The target is an OmpR/PhoB-type domain-containing protein.

Target sequence: MAVVMDETTTSLVFARWTLHGDGRLTGVEADIQLAPKEGHVLRLLLASGGALMTKDRLLELAWPRGEVADESLTRCIYSLRKHLRADKGFIKTIYGKGYRFTCPVRTGDQPRAVAHVCAVCGQASNVQS

Starting antibody Fv, with VH and VL each numbered sequentially: VH: QVQLQESGPGLVKPSETLSLTCTVSGFSNIVYSKHWVRQAPGKGLEWLGVIMRLGITDYNTPFTSRLTISVDTSKNQFSLKLSSVTAADTAVYYCARSFQGALIHWGQGTLVTVSS VL: EIVLTQSPDFQSVTPKEKVTITCRASQSVGDDLHWYQQKPDQSPKLLIKHASELVSGIPSRFSGSGSGTDFTLTINSLEAEDAATYYCQQSFLLPWTFGQGTKLEIK

Structure prediction before any mutation:
């Protein structure tokens, strides 16, 4: 059965972390309520399927009224990396361009399952059939 | 295993809108980006655009004013609309999904001819 | 836009020969370059991802190398079934782009 859920409320799982629809980021001994923009930026990175998200594109999508300086994005990335601690490398900076999320991402619309371990894209399994 | 299948009219009149749907069958909870790629007869592959989760789209520059890619998650489908077509838009159209930049799943392709 | 230029455009080859196809990017794409095979009237098929990673199920006679701007696809002992058109594709920046293709025919 295909479960129809709003993509903004579906949990996203990467390694041992879960980003919940309400902006909570949980992991091993971590339960963090992300600020709204932090949650939104992380969700955009997780939604990209591993594509490079340029700084301009992230600003456009997360701050659609255009009222914020580039430093707001940099602060969000810094905060997200701080929350991820040892896994901060999941958010890779592509110098002069933007950011890429390096860990495989899964939807959490199924019963909780152990996610594949990602050691900065050293994933243990092939994602093709 | 995942399969992608394009569907839609094979003949479209000039100035009208080309409309195609890609139906995805098979289970996977991996987050993929969804793409359209076309190939004019005897020519190479041309990337048209992508739709990601949350409705995020990006289109190849020549198509930004004419192309719309959308998704219907309830039907496990994503669609292409290309307005104001001309004979230059005659091509085989492929839907595809990407993971980490590689286009790993491809539909079989459908020929669309733009002719009076 | 990142332009990918393949060489050669066309090559007629004898079975069991080693075949080398190159792809040159107009700017660095790191290792975000992928290779596809397309046989007549078929969809493209992914062969190599991220410059050098052989896709599961693809014969080991195929290999890829390179990074940055210069990439190579190698077929070590060409078989008749390898007659096809080969494309490189970059995923470093949107819009994604393909090379113009290299057609291999069997002599």
């Amino acid at each position: 059965m295909a479960v129809v859920m709003d993509e903004t409320t579906t949990s996203l799982v990467f390694a041992r972390w879960t980003l919940h629809g309400d902006g909570r980021l949980t992991g091993v001994e971590a339960d963090i309520q992300l600020a709204p923009k932090e949650g939104h930026v992380l969700r955009l990175l997780l939604a990209s399927g591993g594509a490079l998200m340029t700084k301009d594109r992230l600003l456009e999508l997360a701050w659609p009224r255009g009222e914020v300086a580039d430093e707001s994005l940099t602060r969000c990335i810094y905060s997200l990396r701080k929350h991820l601690r040892a896994d901060k490398g999941f958010i890779k900076t592509i110098y002069g361009k933007g950011y890429r999320f390096t860990c495989p991402v899964r939807t959490g619309d199924q019963p909780r399952a152990v996610a594949h371990v990602c050691a900065v894209c050293g994933q243990a399994s092939n994602v093709q059939s | 295993q995942v399969q992608l299948q394009e569907s839609g009219p094979g003949l479209v009149k000039p100035s009208e809108t080309l409309s195609l749907t890609c139906t995805v069958s098979g289970f996977s909870n991996i987050v993929y980006s969804k793409h359209w790629v076309r190939q004019a007869p005897g020519k190479g592959l041309e990337w048209l655009g992508v739709i990601m989760r949350l409705g995020i789209t990006d289109y190849n520059t020549p198509f930004t004013s004419r192309l719309t890619i959308s998704v219907d998650t309830s039907k496990n489908q994503f669609s292409l609309k290309l307005s104001s077509v001309t004979a230059a838009d005659t091509a085989v159209y492929y839907c595809a999904r990407s993971f980490q930049g590689a286009l790993i799943h491809w539909g079989q392709g459908t020929l669309v001819t733009v002719s009076s | 836009e990142i332009v990918l230029t393949q060489s050669p455009d066309f090559q007629s080859v004898t079975p069991k020969e080693k075949v080398t196809i190159t792809c040159r990017a107009s700017q660095s794409v790191g290792d975000d370059l992928h290779w596809y095979q397309q046989k007549p009237d078929q969809s493209p098929k992914l062969l190599i991802k991220h410059a050098s990673e052989l896709v599961s199920g693809i014969p080991s006679r195929f290999s890829g190398s390179g990074s940055g701007t210069d990439f190579t696809l190698t077929i070590n002992s060409l078989e008749a079934e390898d007659a096809a058109t080969y494309y490189c594709q970059q995923s470093f920046l949107l819009p994604w782009t393909f090379g113009q293709g290299t057609k291999l025919e069997i002599k």

All structures and binding effects described here come from computation rather than measurement.

## VH Phe99Leu

Provided VH Phe99Leu is present, the binder's hold on the target is predicted to tighten relative to the starting design. In CDR-H3, phenylalanine rests against target Pro104, whereas leucine only grazes target Gly49. Elsewhere, VH Arg53 gains contact with target Leu12, and VH Gln100 exchanges its hydrogen bond to the backbone of target Thr102 for packing. The smaller side chain may help its neighbours settle, though the contacts give no clear explanation. This variant becomes the reference.

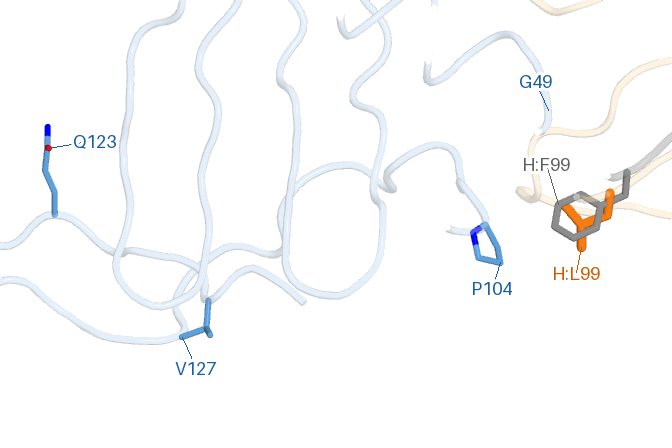
VH Phe99Leu near target Gly49 and Pro104, with the old side chain in gray, the new one in orange and target residues in blue. Only one of the repeated predictions is pictured each time, with dashes for its possible hydrogen bonds; some don't hold up in repeat predictions, and the text doesn't count them.

## VH Arg53Lys

After VH Arg53Lys, predicted binding is essentially unchanged. The CDR-H2 arginine lies against target Glu7, Leu12 and Ala47 and forms a salt bridge with Glu7. Lysine keeps only the Leu12 and Ala47 contacts, suggesting that the salt bridge adds little. The reference retains arginine.

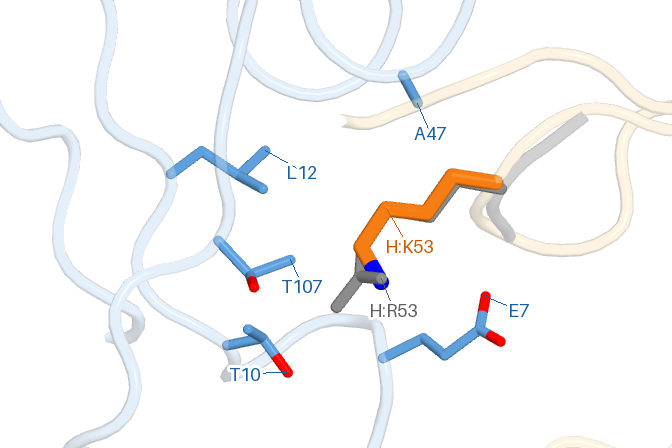
VH Arg53Lys with target Glu7, Leu12 and Ala47.

## VH Asn29Trp

With VH Asn29Trp, computed binding goes down sharply. In CDR-H1, asparagine packs against target Arg106 and hydrogen-bonds to the backbone of target Thr107 through both its main chain and its side chain. The variant cannot be placed reliably on the target, so crowding by the bulky indole is only a possible cause.

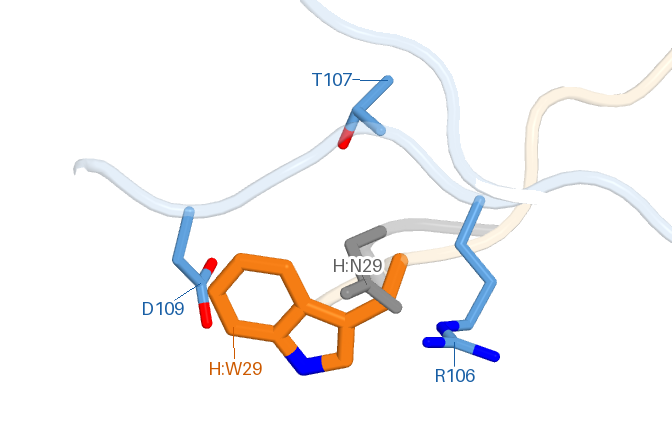
VH Asn29Trp laid onto the reference pose, beside target Arg106, Thr107 and Asp109.

## VH Met52Trp

The VH Met52Trp variant is predicted to bind far worse than the reference. The CDR-H2 methionine sits against target Ser48, at the end of a helix. No dependable binding mode emerges with tryptophan, whose rigid rings may not fit where a flexible chain does.

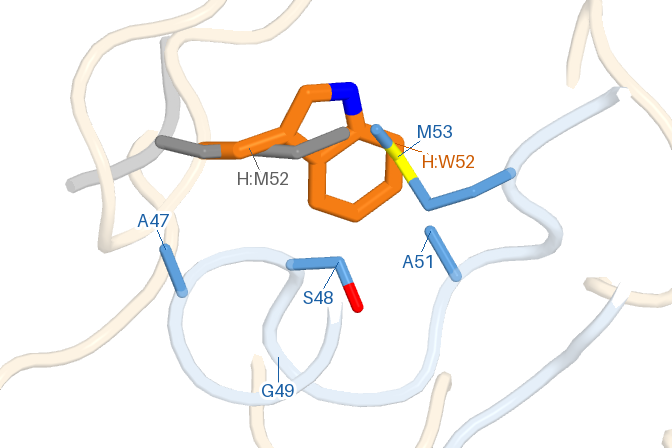
VH Met52Trp superimposed on the reference pose, near target Ala47, Ser48 and Gly49.

## VH Asn29Leu

Modelled binding strength for VH Asn29Leu is far lower than for the reference. Leucine is close to asparagine in size but lacks the amide that bonds to target Thr107, and the arrangement of the complex becomes uncertain. Together with the tryptophan result, this suggests that a projecting hydrophobic group suits these polar surroundings poorly.

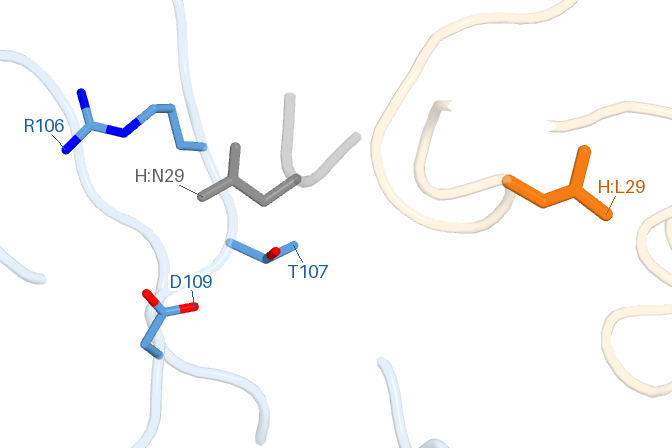
VH Asn29Leu laid onto the reference pose, with target Arg106, Thr107 and Asp109.

## VL Leu94Phe

With VL Leu94Phe in place, the binder's hold is expected to tighten. The CDR-L3 leucine only brushes target Ala51 and Leu52, while phenylalanine packs against Ala51. VH Gln100 also gains a hydrogen bond to the backbone of target Phe101. A flat ring may fit this target loop better than a branched chain. The swap joins VH Phe99Leu in the reference.

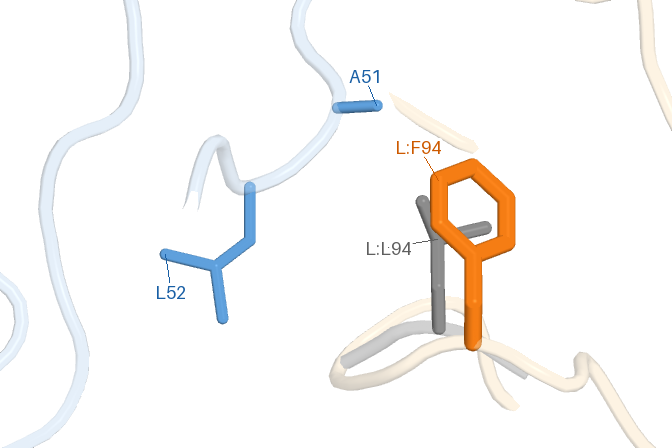
VL Leu94Phe beside target Ala51 and Leu52.

## VH Ser33Tyr

After VH Ser33Tyr, predicted binding is greatly reduced. The CDR-H1 serine hydrogen-bonds to the backbone of target Ser48. Tyrosine bonds to the target backbone at Leu46, Ala47 and Gly49 and packs along Ala47 to Gly49. However, VH Val31 loses contact with target Ala47, and VH Gln100 loses its bonds to target Gly49 and Phe101. Although VH Ile30 gains packing with target Arg106, the ring appears to displace more valuable interactions than it adds.

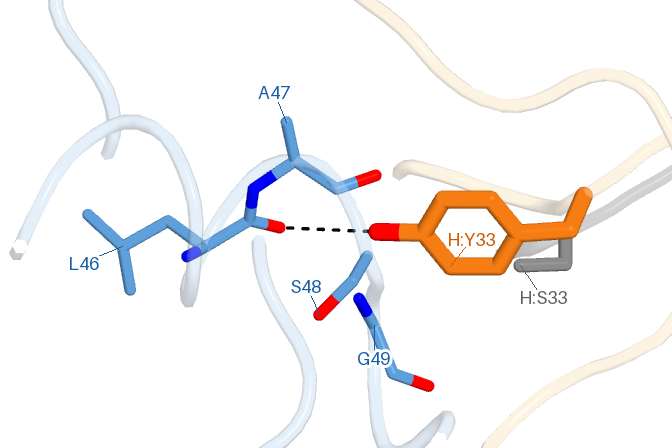
VH Ser33Tyr with target Leu46, Ala47, Ser48 and Gly49.

## VH Asn29His

With VH Asn29His, computed binding stays about level. Histidine preserves the main-chain pairing with target Thr107 and bonds further to that residue, while trading contacts with target Arg106 and Gln110 for Asp109. Contacts lost at VH Val31, Ser33 and Gln100 may offset any gain. The reference keeps asparagine.

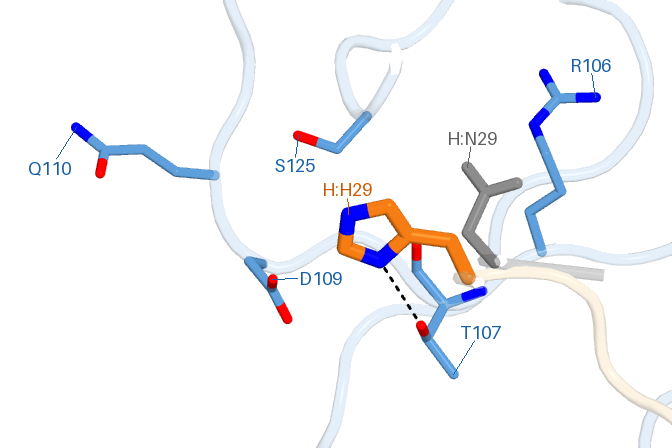
VH Asn29His among target Arg106, Thr107, Asp109 and Gln110.

## VH Asn29Pro

The VH Asn29Pro variant is predicted to bind about as well as the reference and is not carried forward. Proline gives up the side-chain bonds to target Thr107 and Gln110, yet retains packing with Arg106 and main-chain pairing with Thr107. The amide therefore seems dispensable as long as the two backbones still meet.

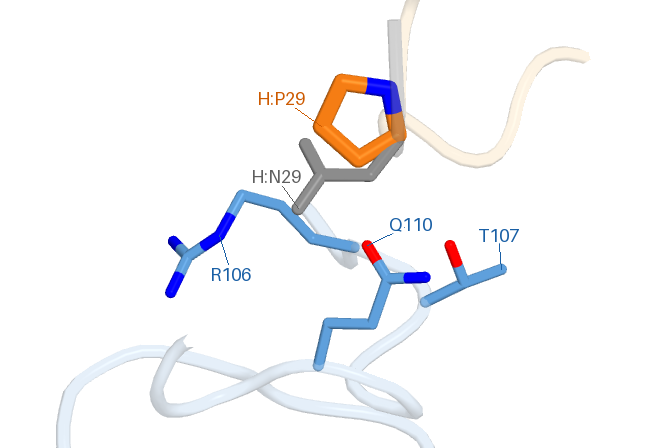
VH Asn29Pro with target Arg106, Thr107 and Gln110.

## VL Phe94His

Modelled binding strength for VL Phe94His seems level with the reference. Histidine makes only marginal contact with target Ala51, so the closer packing of phenylalanine cannot by itself explain the advantage over leucine. Their shared planar shape may matter more. Phenylalanine stays.

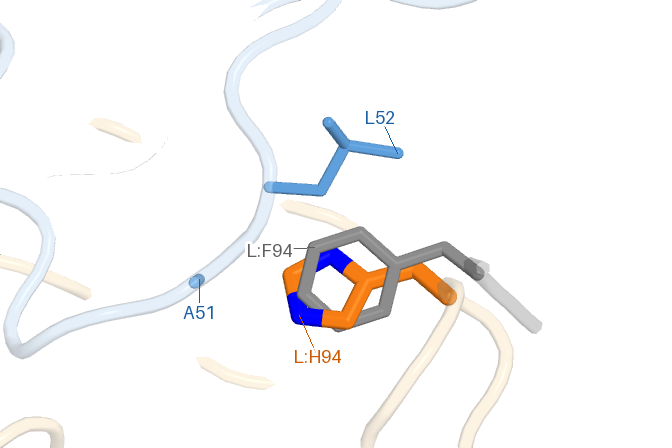
VL Phe94His beside target Ala51 and Leu52.

## VH Met52Thr

When VH Met52Thr is present, the binder's hold is predicted to loosen markedly. Threonine scarcely reaches target Ala47 and Ser48, and the binder shifts. VH Arg53 loses contact with target Ala47, and the backbone of VH Leu54 loses its bond to target Glu7. A short, branched residue apparently cannot support CDR-H2 as methionine does against Ser48.

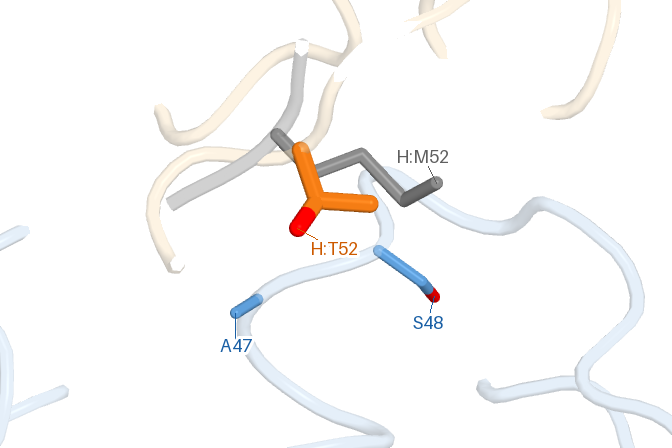
VH Met52Thr near target Ala47 and Ser48.

## VH Leu54Trp

After VH Leu54Trp, predicted binding is severely reduced. This CDR-H2 leucine nestles between Glu7 and Thr8 of a target loop and Arg43, Leu44 and Ala47 of a target helix, with its backbone bonded to Glu7. Tryptophan yields no trustworthy complex, plausibly because it is too large for that space.

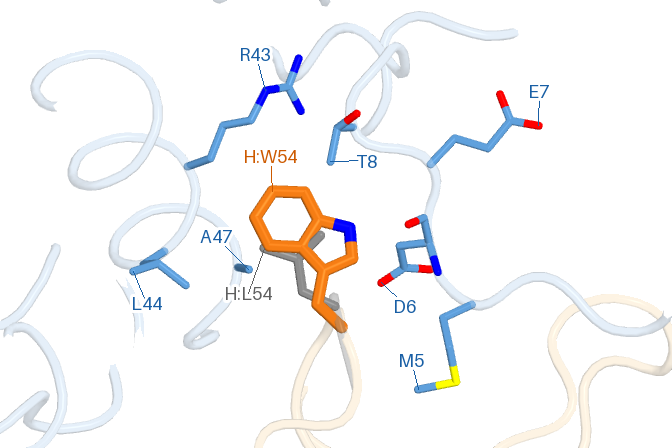
VH Leu54Trp with target Glu7, Thr8, Arg43, Leu44 and Ala47.

## VH Leu54Ser

With VH Leu54Ser, computed binding falls steeply. The variant has no well-defined position on the target, so its contacts cannot be read. Small, polar serine would presumably leave empty much of the space that leucine fills between loop and helix.

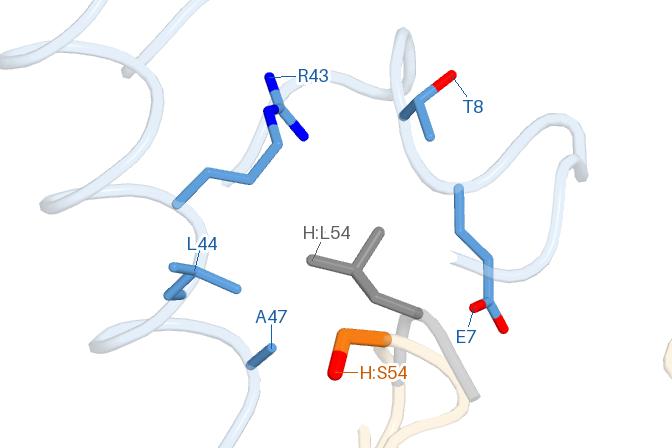
VH Leu54Ser overlaid on the reference pose, with target Glu7, Thr8, Arg43, Leu44 and Ala47.

## VH Leu54Asp

The VH Leu54Asp variant is predicted to bind far worse, again without a reliable placement. Aspartate could in principle pair with target Arg43, but it would also bring negative charge near target Glu7 and replace nonpolar packing with a group that is costly to bury. Leucine remains in the reference.

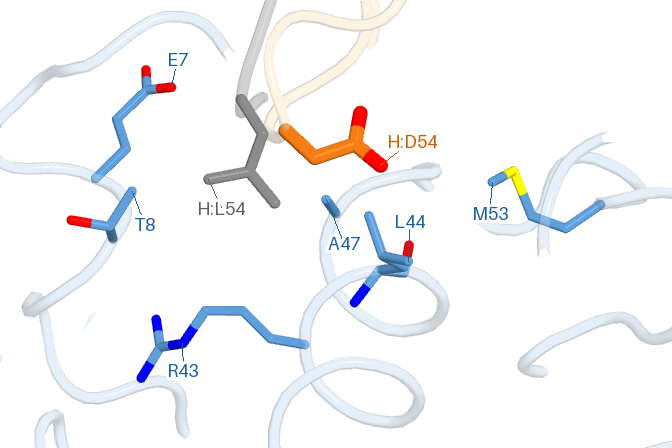
VH Leu54Asp laid onto the reference pose, near target Glu7, Arg43, Leu44 and Ala47.

## VH Ser33Ala

Modelled binding strength for VH Ser33Ala is higher than for the reference. Alanine forfeits the hydrogen bond to the backbone of target Ser48 and only skims Ser48 and Gly49, so the contacts do not account for the gain. Possibly the serine bond fails to repay the cost of stripping water from its hydroxyl. The swap enters the reference.

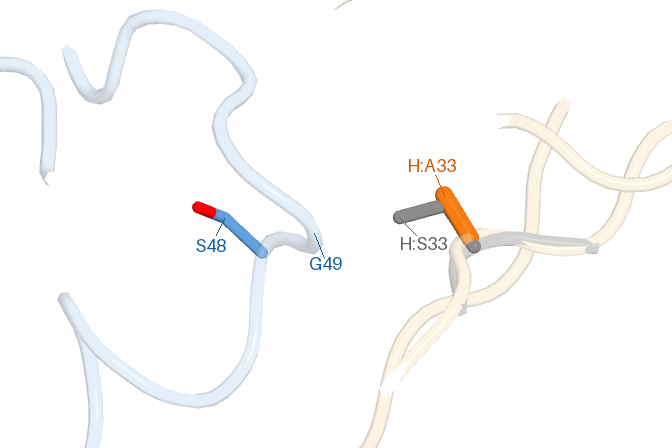
VH Ser33Ala beside target Ser48 and Gly49.

## VH Leu99Arg

With VH Leu99Arg present, the binder's hold is expected to loosen. Like leucine, arginine lightly touches target Gly49, and it also grazes Pro104. Its charge finds no evident partner, which may make it harder to accommodate. The reference keeps leucine.

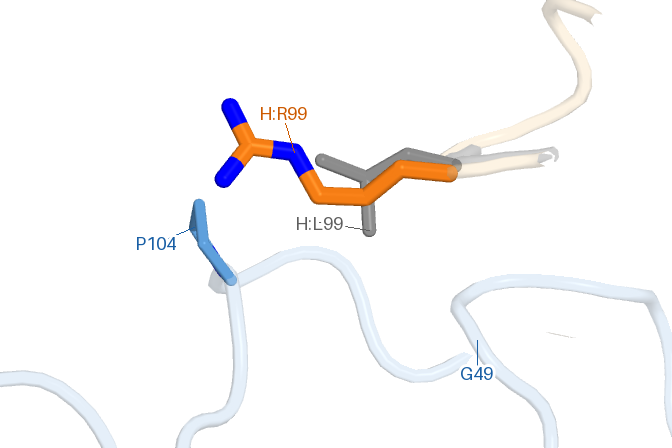
VH Leu99Arg near target Gly49 and Pro104.

## The resulting design

The best design combines VH Ser33Ala/Phe99Leu with VL Leu94Phe. It has a confidently modelled interface and is predicted to bind far better than the starting design.

Final sequence: VH: QVQLQESGPGLVKPSETLSLTCTVSGFSNIVYAKHWVRQAPGKGLEWLGVIMRLGITDYNTPFTSRLTISVDTSKNQFSLKLSSVTAADTAVYYCARSLQGALIHWGQGTLVTVSS VL: EIVLTQSPDFQSVTPKEKVTITCRASQSVGDDLHWYQQKPDQSPKLLIKHASELVSGIPSRFSGSGSGTDFTLTINSLEAEDAATYYCQQSFLFPWTFGQGTKLEIK

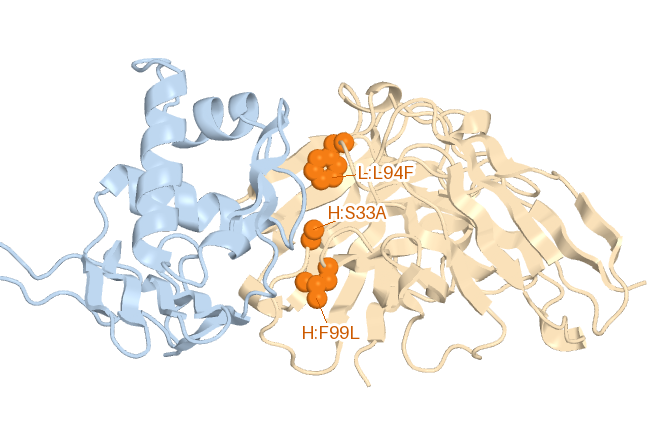
The final complex, with the target in pale blue, the binder in pale orange and the side chains that differ from the start as orange spheres.

The predictions favor a binder that fits CDR-H2 closely against the target helix bearing Arg43 to Ser48, with leucine at VH 54 and flexible methionine at VH 52. Main-chain bonds extend the interface, from VH Asn29, Val31 and Gln100 to target Thr107, Val105 and Gly49, respectively. VL Asp32 adds a salt bridge to target Arg100, while VL Phe92 and Leu93 cover target Ile94 and Leu52.

Around these contacts, the preferred side chains are a small alanine at VH 33, an aliphatic leucine at VH 99 and a flat ring, phenylalanine or histidine, at VL 94. VH 53 accepts arginine or lysine, and VH 29 accepts asparagine, histidine or proline. The predictions disfavor bulkier or smaller polar replacements at VH 52 and 54, leucine or tryptophan at VH 29, arginine at VH 99, and tyrosine at VH 33, whose extra contacts come at the expense of its neighbours.